Shaping a minibinder against an adaptin-like domain

The target is a clathrin/coatomer adaptor adaptin-like N-terminal domain-containing protein from Pentapetalae, a group of flowering plants. Its binding site spans several helices and a loop, mixing hydrophobic and charged side chains.

Target sequence: MAPPAQTHRSPSPSQPSGKGEVSDLKMQLRQLAGSRAPGTDDAKRELFKKVISCMTIGIDVSSVFSEMVMCSATSDIVLKKMCYLYVGNYAKHNPDLALLTINFLQRDCKDEDPMIRGLALRSLCSLRVTNLVEYLVGPLGSGLKDSNGYVRTVASIGVLKLYHISASTCMDADFPATLKHLMLNDRDAQMDLENKEFEEEESQLITY

Starting binder, 68 residues: SKERFVEALVAFLRQEGVSPETADRVRENARRLLATGDPAYLDEIDSIVPPAHSVVVIAVLFLARKAN

This is the structural model for those sequences.
């Protein structure tokens, strides 16, 4: 006899409606953050899905911020992507979390994996925290000179986003000159945009 | 596509108060830059666009080059 509620339902039976559900997620995330057992990343993905689901329907899951960040210290890009979505959501309205999010993403902008560097830089530039724009200059400058064409493309889009927030910051960093150099000399970048997943999101950026 | 980026750039410049005549010159030079890679077209664009918009123009053209 199988418990019927486990086989099917939308997130509804899991309607994490209360503090107990978030508290349970926090405890489980904390336990996984300390684990090196095989399958730990798969278990983290399931918990991250629950956290994102709670967040999407308006349940306050800000209390698991530290656990989400600790659990994302892995090479699993799916976990990184879900973590960046989570932290970015809370950074927009919470100044303390905004600074912590910036520090976390700046670290990942230096990751060994260029897909992680690019994703972190993209997430960092999407925060729109206008009083913290000085923290974007270093990561953008490094990103424009990154060895990987995807990261250079992300950095170029990030400079455009920064320009809409603070044109003077871009001019002081001499980003126009760096971009002009890339425009004329960056031969590898053409192949990176054939990734349709990336191209469709970025083509709309100009109109906002 | 490259053309979408060019038209978005032109629309941006028009929103920022650039004359229709200047916006048309940017469109034509952008198309030729993207078709040929000749830096003279970028120099022409840079010379006619207000300096305040230089970052947007160059960034958008770089992205347009990468499109497709």
């Amino acid at each position: 006899m199988a418990p019927p509620a486990q086989t099917h339902r939308s997130p509804s039976p899991s309607q994490p409606s209360g503090k107990g559900e978030v508290s349970d997620l926090k405890m489980q995330l904390r336990q996984l953050a300390g684990s090196r057992a095989p399958g730990t990343d798969d278990a983290k993905r399931e918990l991250f899905k629950k956290v994102i689901s709670c967040m999407t329907i308006g349940i306050d899951v800000s209390s698991v911020f530290s656990e989400m960040v600790m659990c994302s210290a892995t090479s699993d890009i799916v976990l990184k992507k879900m973590c960046y979505l989570y932290v970015g959501n809370y950074a927009k309205h919470n100044p303390d979390l905004a600074l912590l999010t910036i520090n976390f993403l700046q670290r990942d902008c230096k990751d060994e994996d260029p897909m992680i560097r690019g994703l972190a830089l993209r997430s960092l530039c999407s925060l729109r925290v206008t009083n913290l724009v000085e923290y974007l200059v270093g990561p953008l400058g490094s990103g424009l000179k990154d060895s990987n064409g995807y990261v250079r493309t992300v950095a170029s889009i990030g400079v455009l986003k920064l320009y809409h927030i603070s044109a003077s910051t871009c001019m002081d960093a001499d980003f126009p000159a760096t971009l002009k150099h890339l425009m004329l000399n960056d031969r590898d970048a053409q192949m990176d945009l054939e990734n349709k997943e990336f191209e469709e999101e970025e083509s709309q950026l100009i109109t906002y | 596509s490259k053309e979408r980026f060019v038209e978005a750039l032109v629309a941006f410049l028009r929103q920022e108060g650039v004359s229709p005549e200047t916006a048309d010159r940017v469109r034509e030079n952008a198309r030729r830059l993207l078709a040929t890679g000749d830096p003279a077209y970028l120099d022409e664009i840079d010379s006619i666009v207000p300096p305040a918009h230089s970052v947007v123009v160059i960034a958008v053209l770089f992205l347009a080059r990468k499109a497709n």

The binder meets the site mainly through its fourth helix. Residues numbered up to 68 below are the binder's, and higher numbers are the target's. Every structure and outcome here is computed, with no binding measurement behind it. Each mutant is made from, and compared with, the best design so far, called the working design.

1. What happens with serine in place of Arg65, a fourth-helix residue that lies against the target's Met183 and hydrogen-bonds to the backbone of Met183 and Asp186? The mutant is predicted to bind better and becomes the working design. Ser65 keeps only the packing on Met183, but the binder's Lys66 now touches Asp186 and bonds to its backbone. The smaller side chain may let its neighbour settle against the loop.

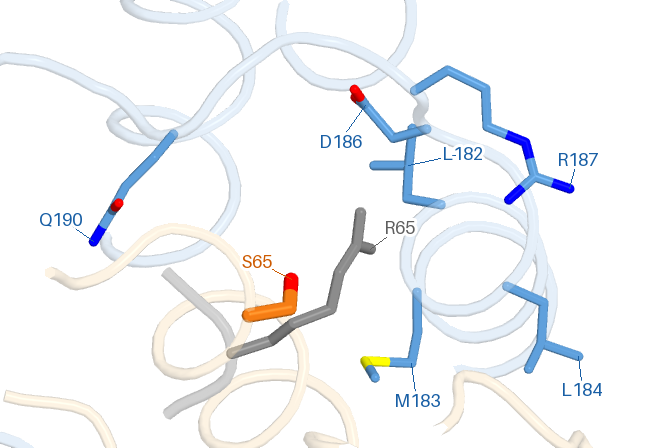
Serine in place of Arg65 near the target's Met183 and Asp186, with the old side chain gray, the new one orange and target residues blue. Each close-up shows one of several predicted models, with close polar atoms joined by dashes; some don't hold up in repeat predictions, and the text doesn't count them.

2. How does the binder fare with arginine in place of Ala40, glutamate in place of Ala52 and lysine in place of Phe62? Ala40, in the third helix, has no steady target contact. In the fourth, Ala52's backbone bonds to Tyr163, and Phe62 rests on Ser156, Leu182, Met183 and Asp186. The mutant ranks far worse and cannot be placed reliably on the target. Putting a charge where a ring was packed is a plausible cause, but the changes cannot be separated.

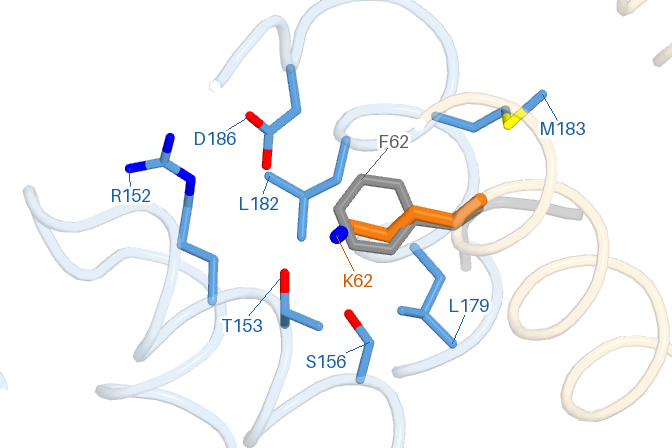
Lysine in place of Phe62, with the target's Ser156, Leu182, Met183 and Asp186.

3. Does it matter if leucine stands in place of Ile58, which packs from the fourth helix onto the target's Leu179 and Lys180? Computed binding goes up, and the change is kept. Leu58 holds those contacts and also reaches Pro176. Leucine branches farther from the backbone than isoleucine, which probably suits both the helix and this patch.

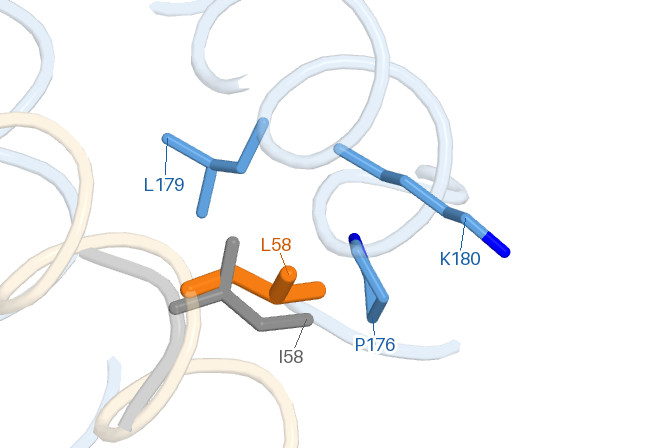
Leucine in place of Ile58, beside the target's Pro176, Leu179 and Lys180.

4. What about methionine in place of Leu61, another fourth-helix residue touching the target's Met183? The change is predicted to be tolerated, with no clear gain, so the working design stays. Met61 makes the same contact, suggesting that either hydrophobic chain serves. A salt bridge also appears between the binder's Arg4 and the target's Glu200, without evident benefit.

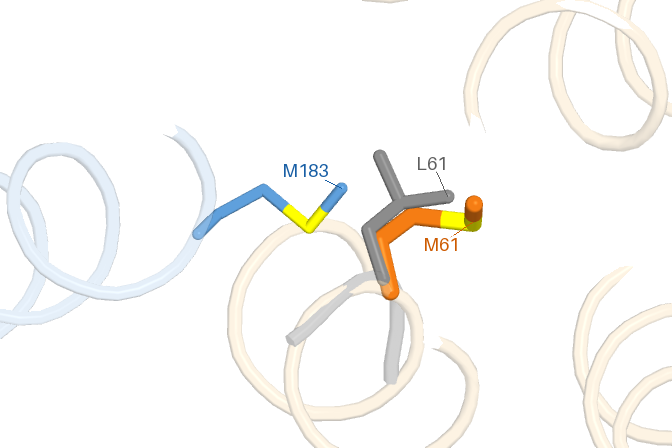
Methionine in place of Leu61, next to the target's Met183.

5. What follows from alanine in place of Ser1, tryptophan in place of Val55 and aspartate in place of Asn68? At the chain ends, Ser1 has no lasting contact and Asn68 only brushes Gln190 and Asp192. Val55, in the fourth helix, nestles among Tyr163, Met171 and Pro176. Together the changes are predicted to be very damaging, and no dependable complex emerges. Crowding by tryptophan seems likely, though this mutant does not isolate it.

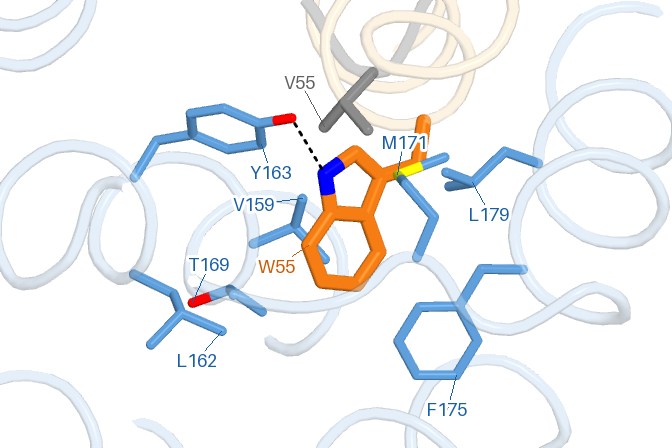
Tryptophan in place of Val55, among the target's Val159, Tyr163, Met171 and Phe175.

6. What is the effect of glutamate in place of Asp43, a third-helix residue that in the working design only grazes the target's Lys180? This mutant ranks better and is carried forward. Glu43 forms a salt bridge with Lys180. Aspartate made that bridge in the starting model, so the extra methylene probably brings the same charge within easier reach.

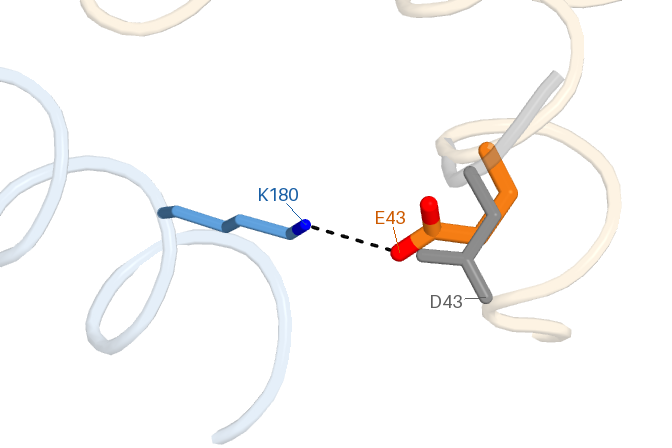
Glutamate in place of Asp43, facing the target's Lys180.

7. How does the interface respond to tyrosine in place of Ala59, whose methyl group points from the fourth helix at the target's Leu160 and Leu179? Computed binding drops sharply, and the change is discarded. The binder no longer has a trustworthy position on the target. The helix presumably lies too close here to admit a ring.

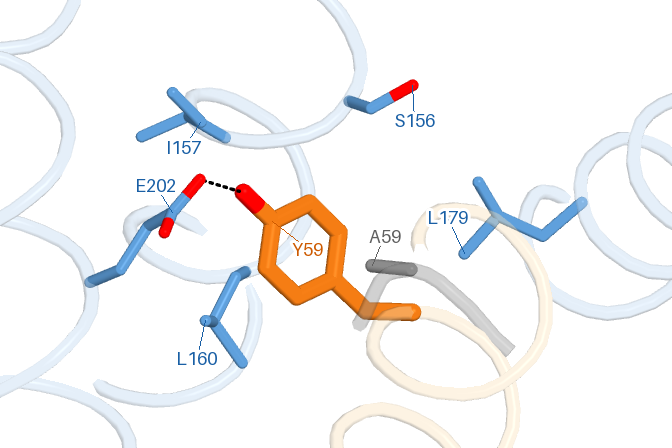
Tyrosine in place of Ala59, near the target's Ser156, Leu160 and Leu179.

8. And tyrosine in place of Phe62, whose ring now touches the target's Arg152, Ser156, Leu182, Met183 and Asp186? The change is predicted to be advantageous and joins the working design. Tyr62 preserves that packing, reaches Thr153 and hydrogen-bonds to Asp186. The pocket is partly hydrophobic and partly polar, and a ring tipped with a hydroxyl appears to satisfy both parts.

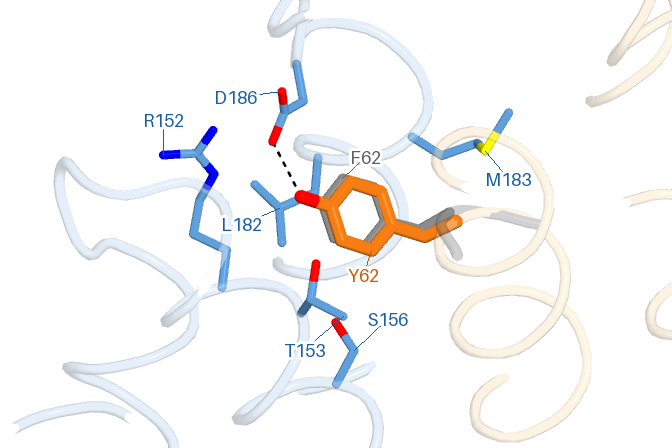
Tyrosine in place of Phe62, with the target's Arg152, Thr153, Leu182, Met183 and Asp186.

9. What comes of leucine in place of Lys66? Near the end of the fourth helix, this lysine packs and forms a salt bridge with Asp186, bonds to the backbone of Asp186 and Asp188, and pairs its own backbone with Met191's. The mutant is predicted to bind far worse. Leu66 merely touches Ala189, and a new contact between the binder's Phe5 and the target's Ile206 does not compensate. The acidic loop seems to need the lysine's charged, hydrogen-bonding tip.

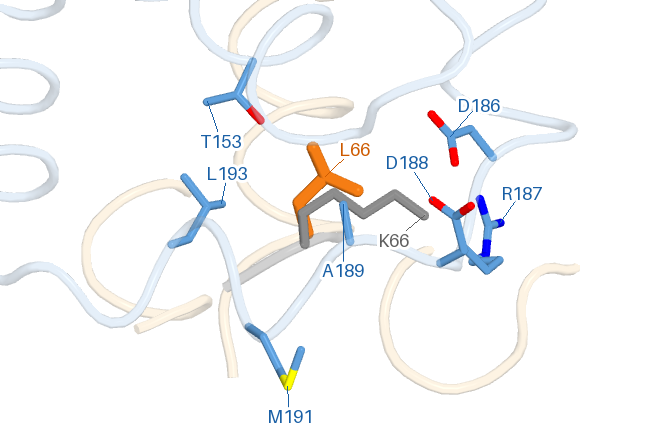
Leucine in place of Lys66, by the target's Asp186, Asp188, Ala189 and Met191.

10. Where do threonine in place of Gln15, phenylalanine in place of Leu58 and threonine in place of Val60 lead? Gln15, in the first helix, bonds to Thr207's backbone. Leu58 covers Pro176, Leu179 and Lys180, and Val60, also in the fourth helix, touches Leu160 and Ile206. The combination is predicted to be helpful, and all three are kept. Phe58 has the same partners as leucine, Thr60 retains only Ile206, and Thr15 makes no steady contact. Elsewhere in the binder, Phe5 gains Ile206 and Leu63 loses Thr153. The larger ring may cover its patch better, but the contacts do not explain the gain, and no single change can be credited.

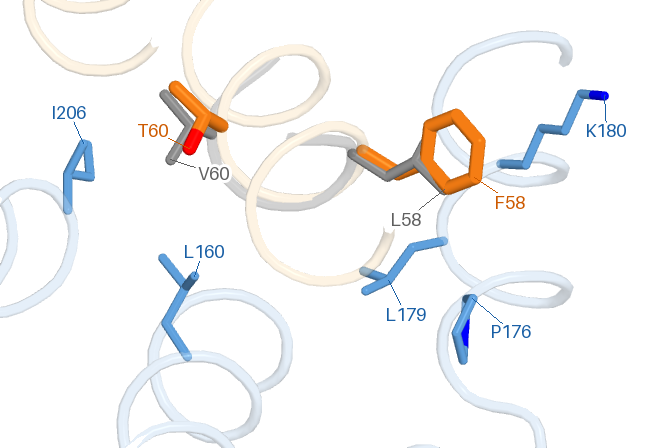
Phenylalanine in place of Leu58 and threonine in place of Val60, with the target's Leu160, Pro176, Leu179, Lys180 and Ile206.

11. What does asparagine do in place of Val55, between the target's Tyr163, Met171 and Pro176? It is predicted to be very harmful. Asn55 bonds to Val159's backbone and touches Tyr163 and Cys170, but loses Met171 and Pro176. One hydrogen bond probably cannot repay the cost of burying an amide in a hydrophobic hollow.

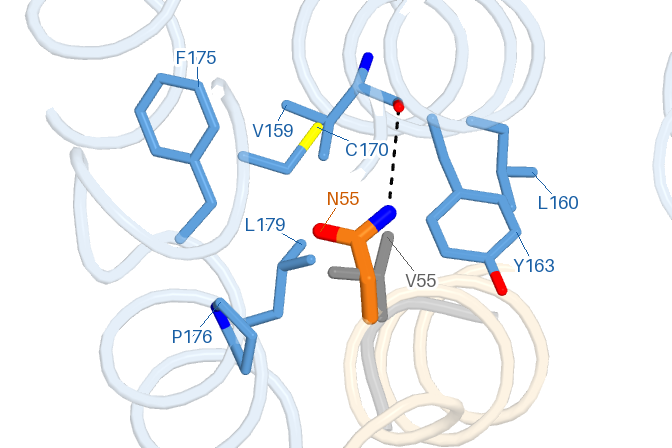
Asparagine in place of Val55, near the target's Val159, Tyr163, Cys170 and Pro176.

12. How does arginine perform in place of Tyr62, which packs on the target's Ser156, Leu182, Met183 and Asp186 and hydrogen-bonds to the last? Computed binding goes down steeply. Arg62 makes a salt bridge with Asp186 and a hydrogen bond to Thr153, but gives up Ser156 and Met183 and sits close to the positive Arg152. Repulsion and lost ring packing likely outweigh the new bonds.

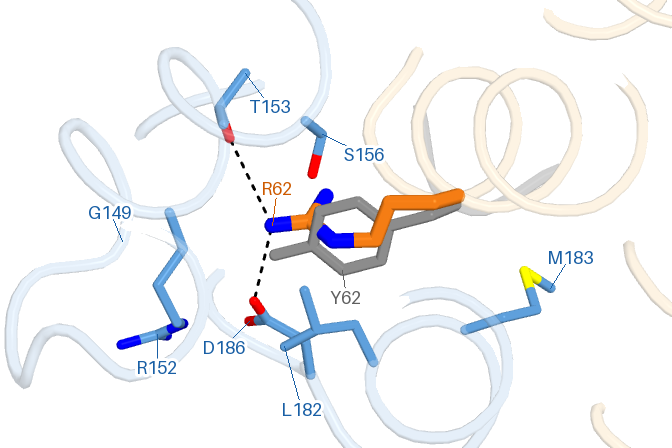
Arginine in place of Tyr62, with the target's Arg152, Thr153, Leu182 and Asp186.

13. What of tyrosine in place of Val55, the residue cradled by the target's Tyr163, Met171 and Pro176? The mutant ranks far worse, although Tyr55 keeps those partners and adds Val159, Ala167 and Cys170. Touching more need not mean fitting better. Taken with the asparagine and tryptophan mutants, this suggests a hollow suited to something both compact and nonpolar.

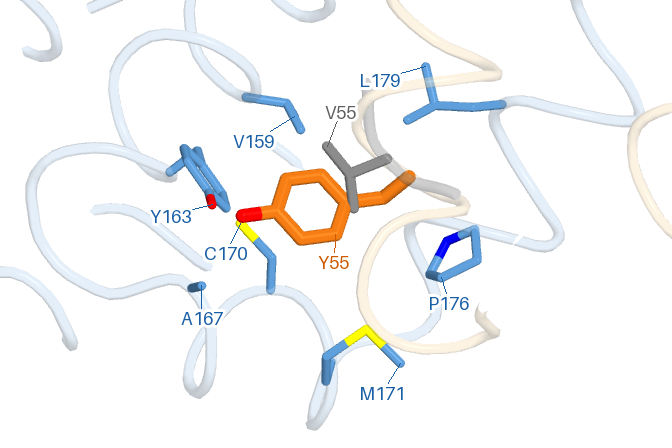
Tyrosine in place of Val55, among the target's Val159, Tyr163, Ala167, Cys170, Met171 and Pro176.

14. What results from alanine in place of Ser54, lysine in place of Phe58 and tyrosine in place of Lys66, all in the fourth helix? Ser54 touches Pro176, Phe58 covers Pro176, Leu179 and Lys180, and Lys66 engages Asp186, Asp188 and Met191. Predicted binding is much worse. Ala54 and Lys58 keep their predecessors' partners. Tyr66 bonds to Arg152 and Asp186 and packs along the loop, while the binder's Pro39 gains Leu184 and its Tyr62 gains Arg152. The lost salt bridge at 66 may be responsible, as may a positive charge at 58 beside Lys180.

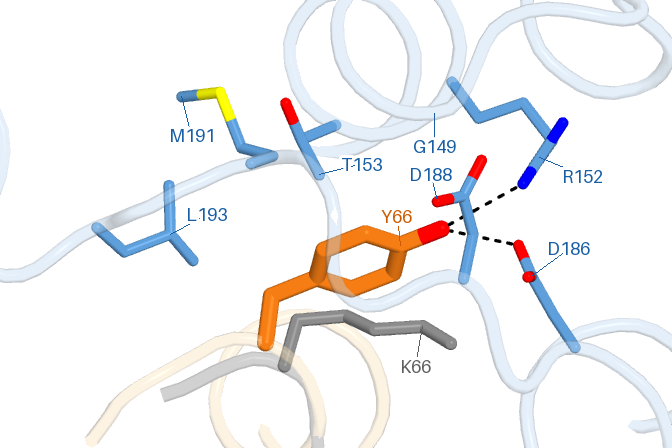
Tyrosine in place of Lys66, with the target's Arg152, Asp186, Asp188, Met191 and Leu193.

15. What happens with arginine in place of Asn68, the terminal residue that skims the target's Gln190, Met191 and Asp192? The change is predicted to be harmless but no real help, and is not kept. Arg68 packs and forms a salt bridge with Asp192, and its backbone bonds to Glu199. Such bonds may count for little at a mobile chain end.

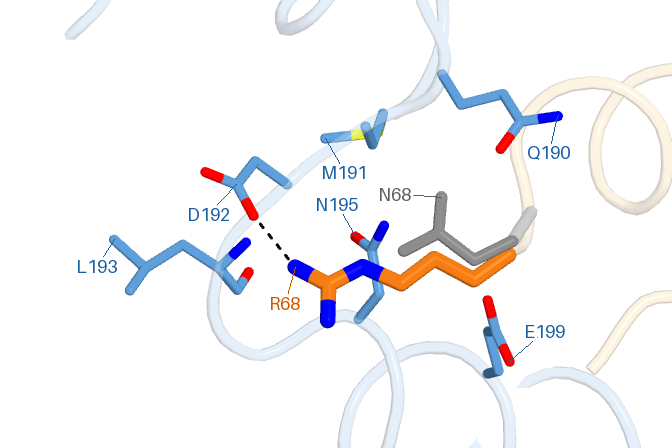
Arginine in place of Asn68, near the target's Gln190, Asp192 and Glu199.

The best design overall is the tenth mutant, which carries Thr15, Glu43, Phe58, Thr60, Tyr62 and Ser65. It is predicted to bind far better than the starting design, with a confidently modelled interface.

Its sequence: SKERFVEALVAFLRTEGVSPETADRVRENARRLLATGDPAYLEEIDSIVPPAHSVVVFATLYLASKAN

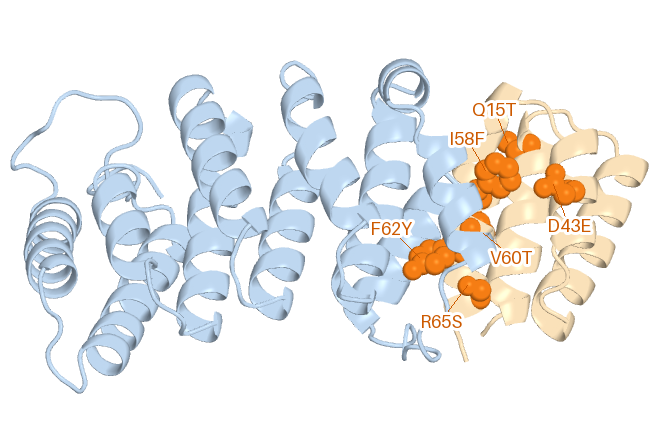
The final complex, with the target pale blue, the binder pale orange and side chains that differ from the start as orange spheres.

Against this target, the predictions favor a closely fitted fourth helix. It needs a compact hydrophobic residue at 55, like valine, against Tyr163, Met171 and Pro176, and a small alanine at 59 against Leu160 and Leu179. Leucine or phenylalanine suits position 58, over Pro176, Leu179 and Lys180. Position 62 prefers tyrosine, packing on Leu182 and Met183 and bonding to Asp186, while serine does better than arginine at 65.

The predictions also favor matched charges around that core: lysine at 66 for the Asp186 loop, and glutamate at 43 joining the binder's Asp46 opposite Lys180. Positions 61 and 68 allow some latitude. They argue against large rings at 55 or 59, a polar amide at 55, a positive charge at 62 beside Arg152, and giving up Lys66, even where the replacement makes new contacts.